User: The target is an SRPBCC domain-containing protein from Actinomycetospora.

Target sequence: MGETSTAAVETTNYENEVRFAASPEAVYDALSTTTGVSGWWMPASGSGAEGGELRLSFPPGPGVMRVEVAEPSSRVVWSVLTCDFMPDWVGTRIHFALRAAEDEGTVLDFRHEGLTRRLDCFDQCRQGWDFYLASLHDHVDSGVGRPGNRHER

Starting minibinder: MSDERVKELFRRLFRIGLRNLMGGNELSEEEFERQFEKASAFIDGLSEKEKEELLERLEEIEYRQ

In silico complex, binder last:
Amino acid sequence: MGETSTAAVETTNYENEVRFAASPEAVYDALSTTTGVSGWWMPASGSGAEGGELRLSFPPGPGVMRVEVAEPSSRVVWSVLTCDFMPDWVGTRIHFALRAAEDEGTVLDFRHEGLTRRLDCFDQCRQGWDFYLASLHDHVDSGVGRPGNRHER
Amino acid sequence: MSDERVKELFRRLFRIGLRNLMGGNELSEEEFERQFEKASAFIDGLSEKEKEELLERLEEIEYRQ
Repeated sequence: MGETSTAAVETTNYENEVRFAASPEAVYDALSTTTGVSGWWMPASGSGAEGGELRLSFPPGPGVMRVEVAEPSSRVVWSVLTCDFMPDWVGTRIHFALRAAEDEGTVLDFRHEGLTRRLDCFDQCRQGWDFYLASLHDHVDSGVGRPGNRHER
Repeated sequence: MSDERVKELFRRLFRIGLRNLMGGNELSEEEFERQFEKASAFIDGLSEKEKEELLERLEEIEYRQ
């Protein structure tokens, strides 16, 4: 892998790719419903439907996402309205793009627009997304994810 | 009311939340302090009444943990 210039590295968004055995519809349901999001990420309430507000219950206070796009089995986009546990996320966008895989599964192309090395939190947030995208995979393909509330028993 | 009390509880809860956000990983203390400073800056602008209300909310969140 060749080296990227310093400016390009600082502005490159966090991206990842996740492959599922499940259908695009099943992955979409995990992203577009509060029950779904609660299964892999954090306790969620409000609405995961397009135009709704998805509320994440989390110490020390909630995060609120506007669901900008929720195209069935195809795309989900959240914009971060508030985020008391990670203020640097405010104004960023989280993109989930789904496509069918050649063997009847799904490929998710994930991108957190605005989560770049210019943010102090980048390395920590990258590690978190690596973990939670694996949690999403396990939630969808096995029924058992690892959402964030597991540390507060 | 003392900023110290509100900030101490906010700090504890912020550390828990940030650790959960990162899948159980921890920041170095230097990085944590930078993130905490940003997240807690709004507390300095609160009235005494607003600080009391925030403290009550934080105590409820801590109790539920």

All structures and binding effects here are predicted from computer models, not measured.

What does F14L/L27A do to the binder?

Advisor: It comes out behind in the prediction, so the starting design remains the template. There, binder F14 in helix 1 rests on target P60, and loop residue L27 on target Q124. With both shortened, the binder has no reliable placement. Lost packing could be the cause, but neither mutation can be singled out.

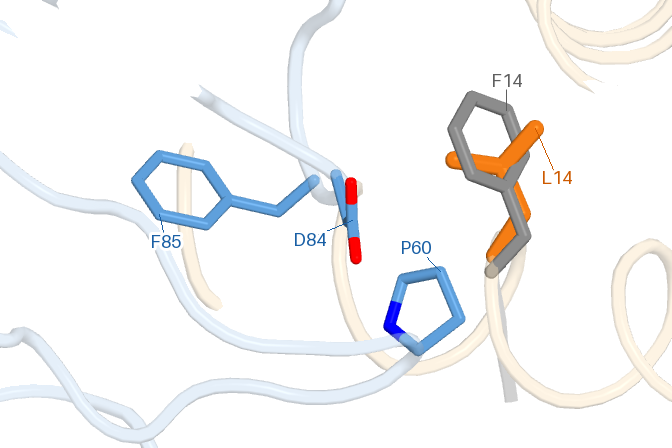
F14L near target P60, D84 and F85, with the old side chain gray, the new one orange and target residues blue. Throughout, dashed lines are the polar contacts of just the one model drawn; the text goes by what most predictions agree on, which may be fewer bonds.

User: What about A39E/I61W?

Advisor: The prediction puts it far behind the template. Binder A39 in helix 2 lies against target P87, and I61 in helix 3 against target P59. A charged glutamate or a bulky tryptophan may fit poorly against these proline rings, though the variant's position is too uncertain to tell.

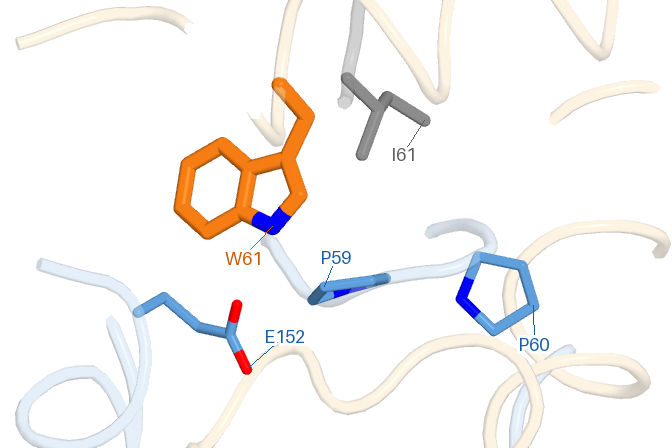
I61W laid onto the template's pose, near target P59, P60 and E152.

User: And N25F/Q65I?

Advisor: This design is predicted to be about level, and the template stays. In the binder's loop, F25 packs against target Q127 where N25 made a hydrogen bond. At the C-terminus, Q65 only grazes target P59 and R153, and I65 has no lasting partner. Contacts with target C121 and P87 also disappear, so gains and losses may cancel.

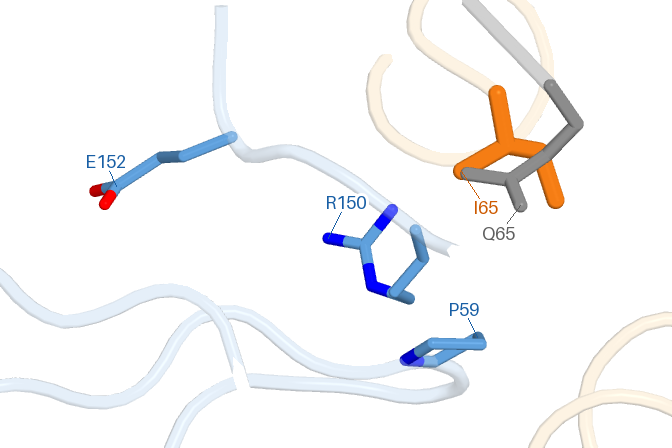
Q65I with target P59, R150 and E152.

User: How does I16Y/G23I fare?

Advisor: It falls behind in the prediction and is dropped. Binder I16 in helix 1 brushes target P59, while G23 in the loop skims target F131, Y132 and R150. The variant has no dependable pose. Larger side chains may crowd these edges, or the turn may need glycine's flexibility.

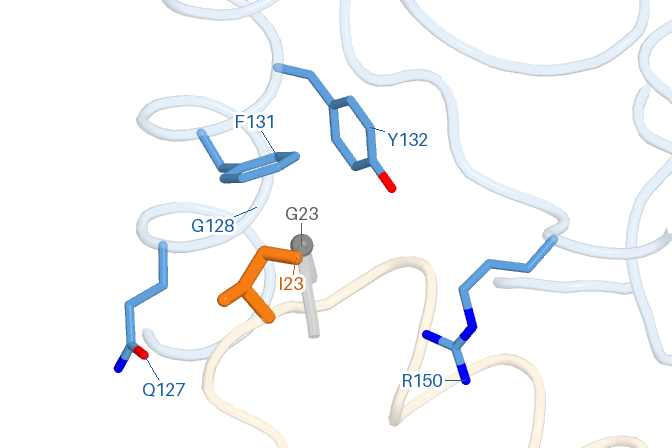
G23I with target Q127, G128, F131, Y132 and R150.

User: What happens with N20K/L21Q, in helix 1?

Advisor: It comes out ahead in the prediction and becomes the template. Binder K20 retains asparagine's packing on target F58 and its backbone hydrogen bond to Y132, while adding packing on P59 and a hydrogen bond to the G148 backbone. Lysine's long, amine-tipped chain suits that reach.

Binder L21 lay among target F58, F85, M86 and W89, but Q21 keeps only F58, and binder A39 leaves target P87. The new contacts point to lysine as the source of the gain, though the mutations are not separated.

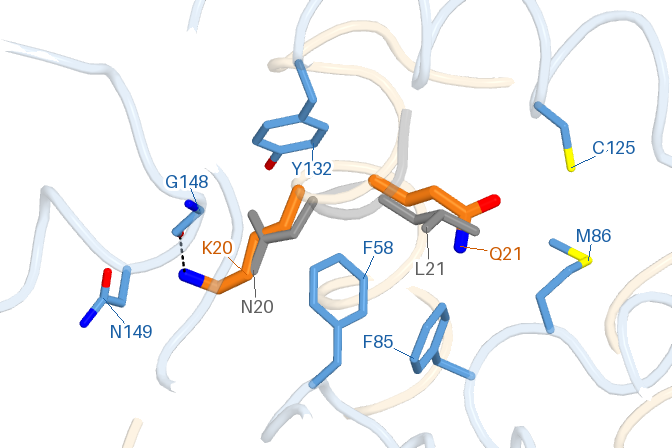
N20K and L21Q with target F58, F85, M86, C125, Y132, G148 and N149.

User: What does Q35P/K38G do in helix 2?

Advisor: This one lands far behind in the prediction and is discarded. In the template, binder Q35 leans on target Q124, and K38 forms salt bridges with target D88 and D120. Glycine removes that charge pairing, and both proline and glycine tend to destabilize helices. Either effect could explain why no convincing complex emerges.

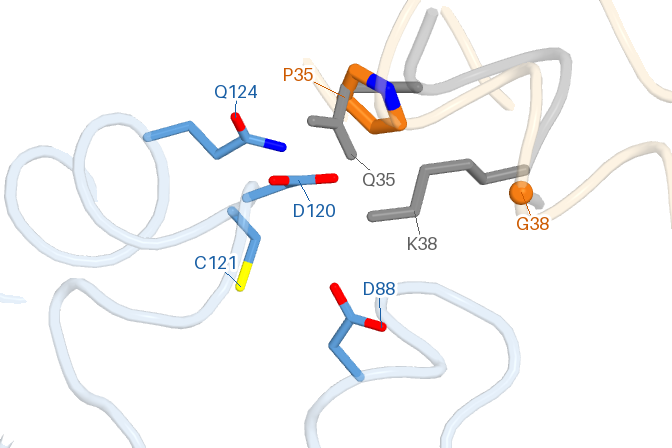
Q35P and K38G laid onto the template's pose, near target D88, D120, C121 and Q124.

User: And G17E/R64K?

Advisor: The prediction places it far behind, leaving the template unchanged. Binder G17 in helix 1 only just reaches target F58 and P59. E17 presses on P59 and F85, and the binder shifts: its L18 gains target F85, but L13 and F14 lose P60, and K20 loses F58. Neither arginine nor lysine at 64 holds a contact, so the likelier cause is glutamate wedging into a tight, nonpolar spot.

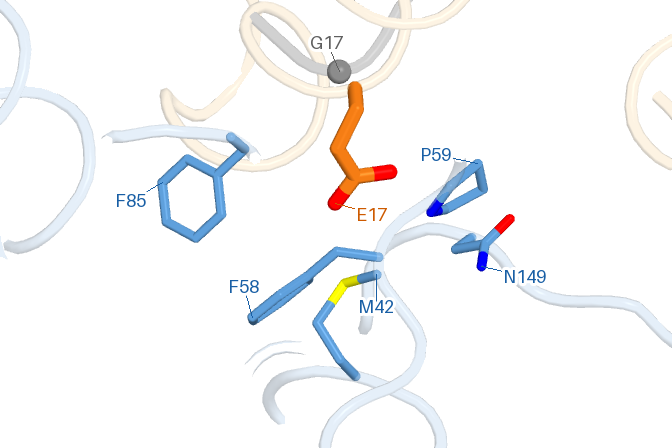
G17E with target M42, F58, P59, F85 and N149.

User: What about F14T alone?

Advisor: F14T comes out ahead in the prediction and joins the template. Phenylalanine packed on target P60, whereas threonine only brushes P60, D84 and F85. Elsewhere, binder L18 gains target F85, K20 gains M42, and Q21 hydrogen-bonds to W41, although the hydrogen bonds from K20 to G148 and N25 to Q127 go.

The smaller side chain may let helix 1 settle better. Leucine at 14 fell behind, but it came with L27A in a different template, so the two are not directly comparable.

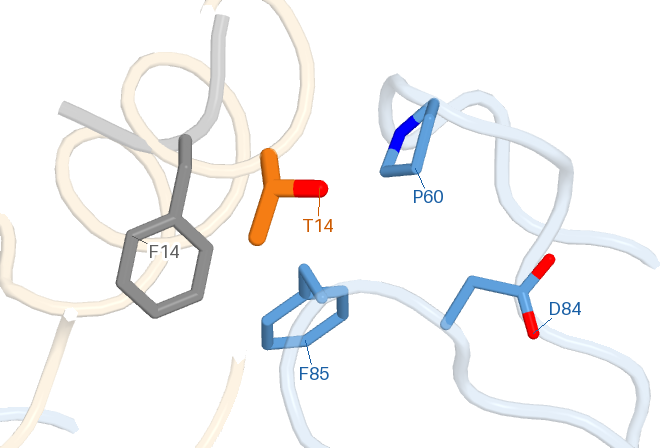
F14T with target P60, D84 and F85.

User: How does S28Y/Q65L do?

Advisor: It trails far behind in the prediction and is set aside. Binder S28 in the loop packs on target Q124 and hydrogen-bonds to it through the backbone, while Q65 now rests on target P59. The variant cannot be placed with confidence. Tyrosine may crowd Q124, but a cost from L65 cannot be excluded.

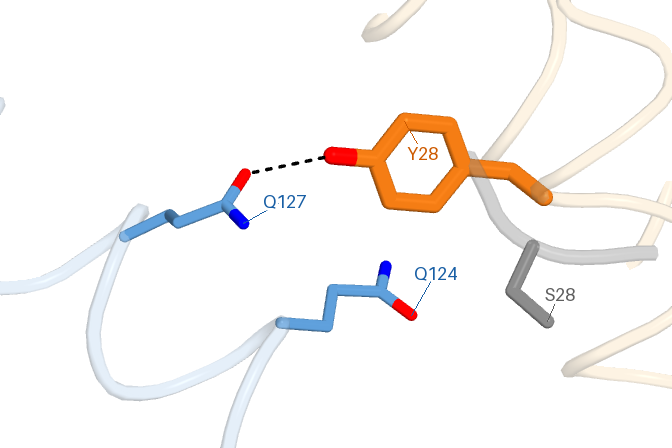
S28Y with target Q124 and Q127.

User: And Q35L/I61V?

Advisor: The prediction puts this design ahead, making it the template. Binder Q35 had come to lie along target M86, P87 and D88, hydrogen-bonding to D88. L35 instead packs on D120, C121 and Q124, plausibly because leucine suits the cysteine and its neighbors' carbon chains. The smaller V61 keeps target P59 and adds P60.

Binder K20 also regains its bond to target G148, Q21 packs on W41, and E31 hydrogen-bonds to Q124, while N25 and S28 lose their contacts. Either mutation could drive the gain.

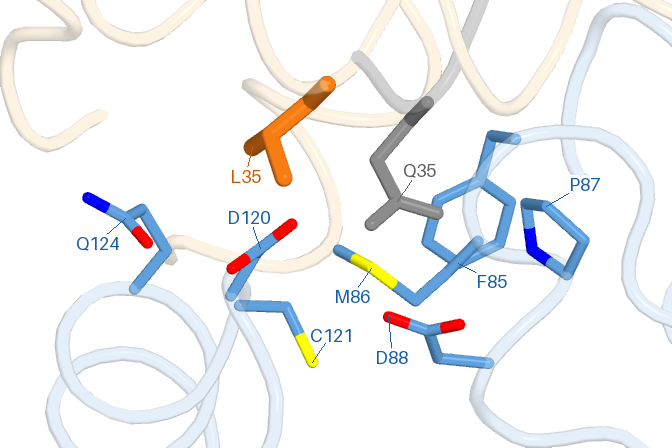
Q35L with target F85, M86, P87, D88, D120, C121 and Q124.

User: What does M22I/R57E do?

Advisor: It comes out far behind in the prediction and is not kept. Binder M22, at the end of helix 1, lies on target Q124, while R57 in helix 3 has no regular target partner. No clear pose results. Branched isoleucine may not reproduce methionine's flexible reach, or the charge reversal may disturb the binder itself.

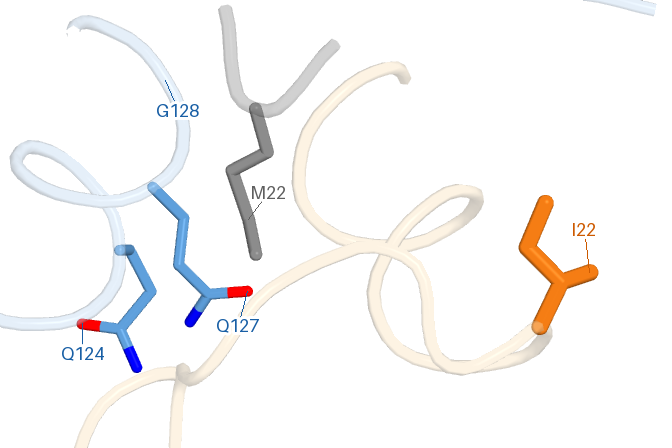
M22I laid onto the template's pose, near target Q124, Q127 and G128.

User: What about L18I/K51L?

Advisor: This pair moves ahead in the prediction and is carried forward. In helix 1, binder L18 touched target F85, and I18 covers both F85 and M86. Binder L35 also reaches M86 and N25 returns to target Q127, though Q21 stops packing on W41. Position 51 in helix 3 stays off the target. Isoleucine's fit on this hydrophobic patch is a plausible explanation, but L51 could help indirectly.

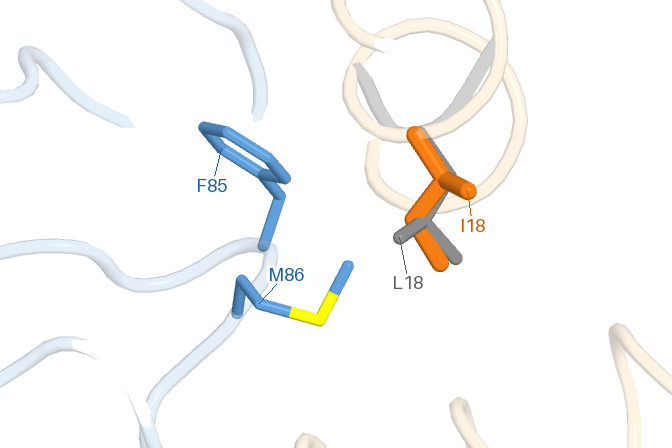
L18I with target F85 and M86.

User: And F42K/R64E?

Advisor: It ends up behind in the prediction, so the template holds. Neither binder position, in helices 2 and 3, steadily touches the target before or after. Binder T14, N25 and L27 gain contacts, while L13 loses target P59, I18 loses M86 and R34 loses D120. These shifts give no clear explanation, though losing phenylalanine might loosen the binder's own packing.

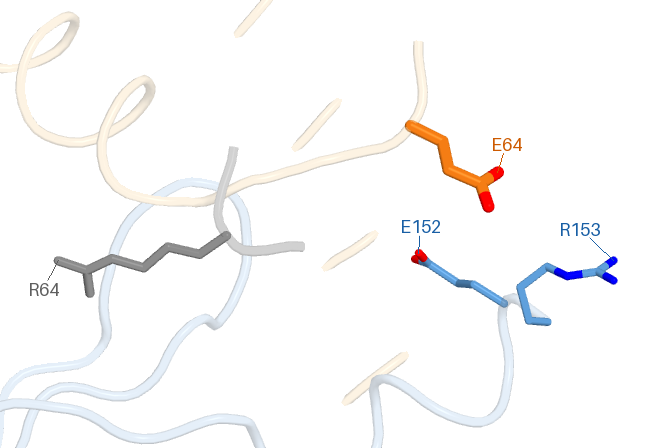
R64E near target E152 and R153, with the old binder laid onto the new pose.

User: How does Q21K/N25H fare?

Advisor: The prediction leaves it far behind, and it is dropped. Binder Q21 now hydrogen-bonds to target W41 amid F58, F85, W89 and Y132, and N25 rests on target Q127. The variant finds no trustworthy pose. This aromatic pocket has accommodated neutral leucine and glutamine, so burying a charge may be costly, though H25 could contribute.

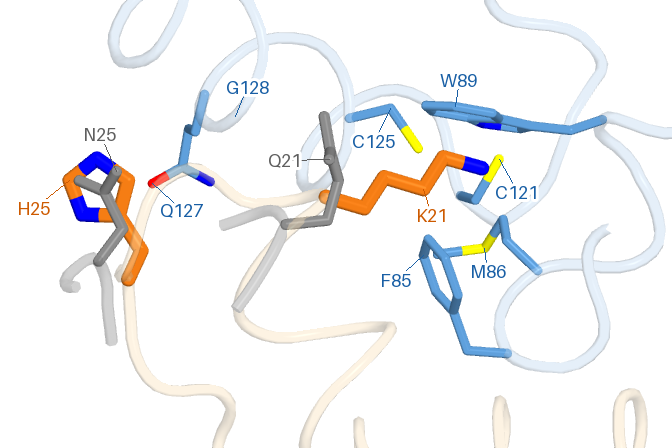
Q21K and N25H laid onto the template's pose, near target F85, M86, W89, C121, C125, Q127 and G128.

User: What happens with S2L?

Advisor: It falls far behind in the prediction and is not adopted. Binder S2, near the N-terminus, has no stable target contact, yet with leucine the whole pose becomes uncertain. The contacts do not explain this. Serine often caps the start of a helix, a role leucine fills poorly.

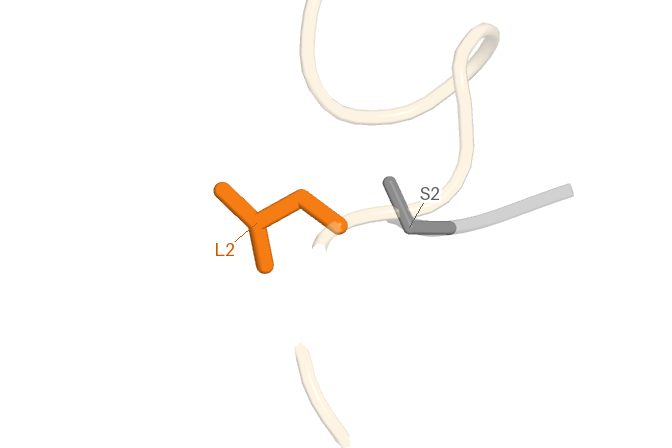
S2L laid onto the template's pose, with no target residue close enough to draw.

User: And E31D?

Advisor: It comes out about even in the prediction, so the template keeps E31. In helix 2, binder D31 preserves glutamate's hydrogen bond to target Q124 and also packs against it, while N25 loses target Q127. Either acid seems able to partner this glutamine.

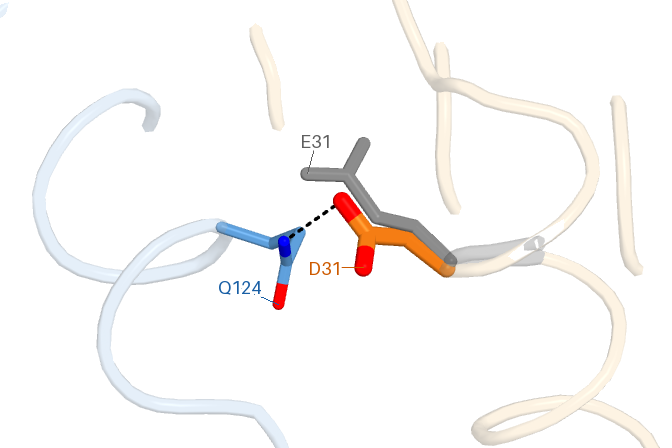
E31D with target Q124.

User: Which design is best overall, and what does this target want?

Advisor: The best carries F14T/L18I/N20K/L21Q/Q35L/K51L/I61V. It comes out far ahead of the start in the prediction, with a confidently modelled interface.

Final sequence: MSDERVKELFRRLTRIGIRKQMGGNELSEEEFERLFEKASAFIDGLSEKELEELLERLEEVEYRQ

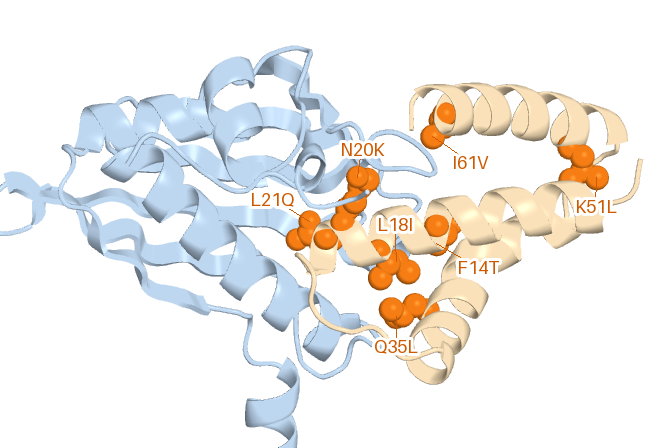
The final complex, with the target pale blue, the binder pale orange and side chains that differ from the start as orange spheres.

The predictions favor nonpolar cover for target P59 and P60, supplied by binder F10, L13, I16, L58 and V61. Around target F85 and M86, they favor a small T14 and hydrophobic I18 and L35. Binder K20 supplies a long side chain that reaches the target's G148 backbone, and neutral Q21 fills the aromatic pocket while bonding to W41. Binder K38 provides positive charge for target D88 and D120, and small A39 fits against P87. Target Q124 takes packing from binder M22 and a hydrogen bond from either acid at 31.

The predictions argue against leucine at binder position 2 and, less certainly because these mutations came in pairs, against charge at 17, 21 or 39, bulk at 23, 28 or 61, and helix breakers at 35 and 38.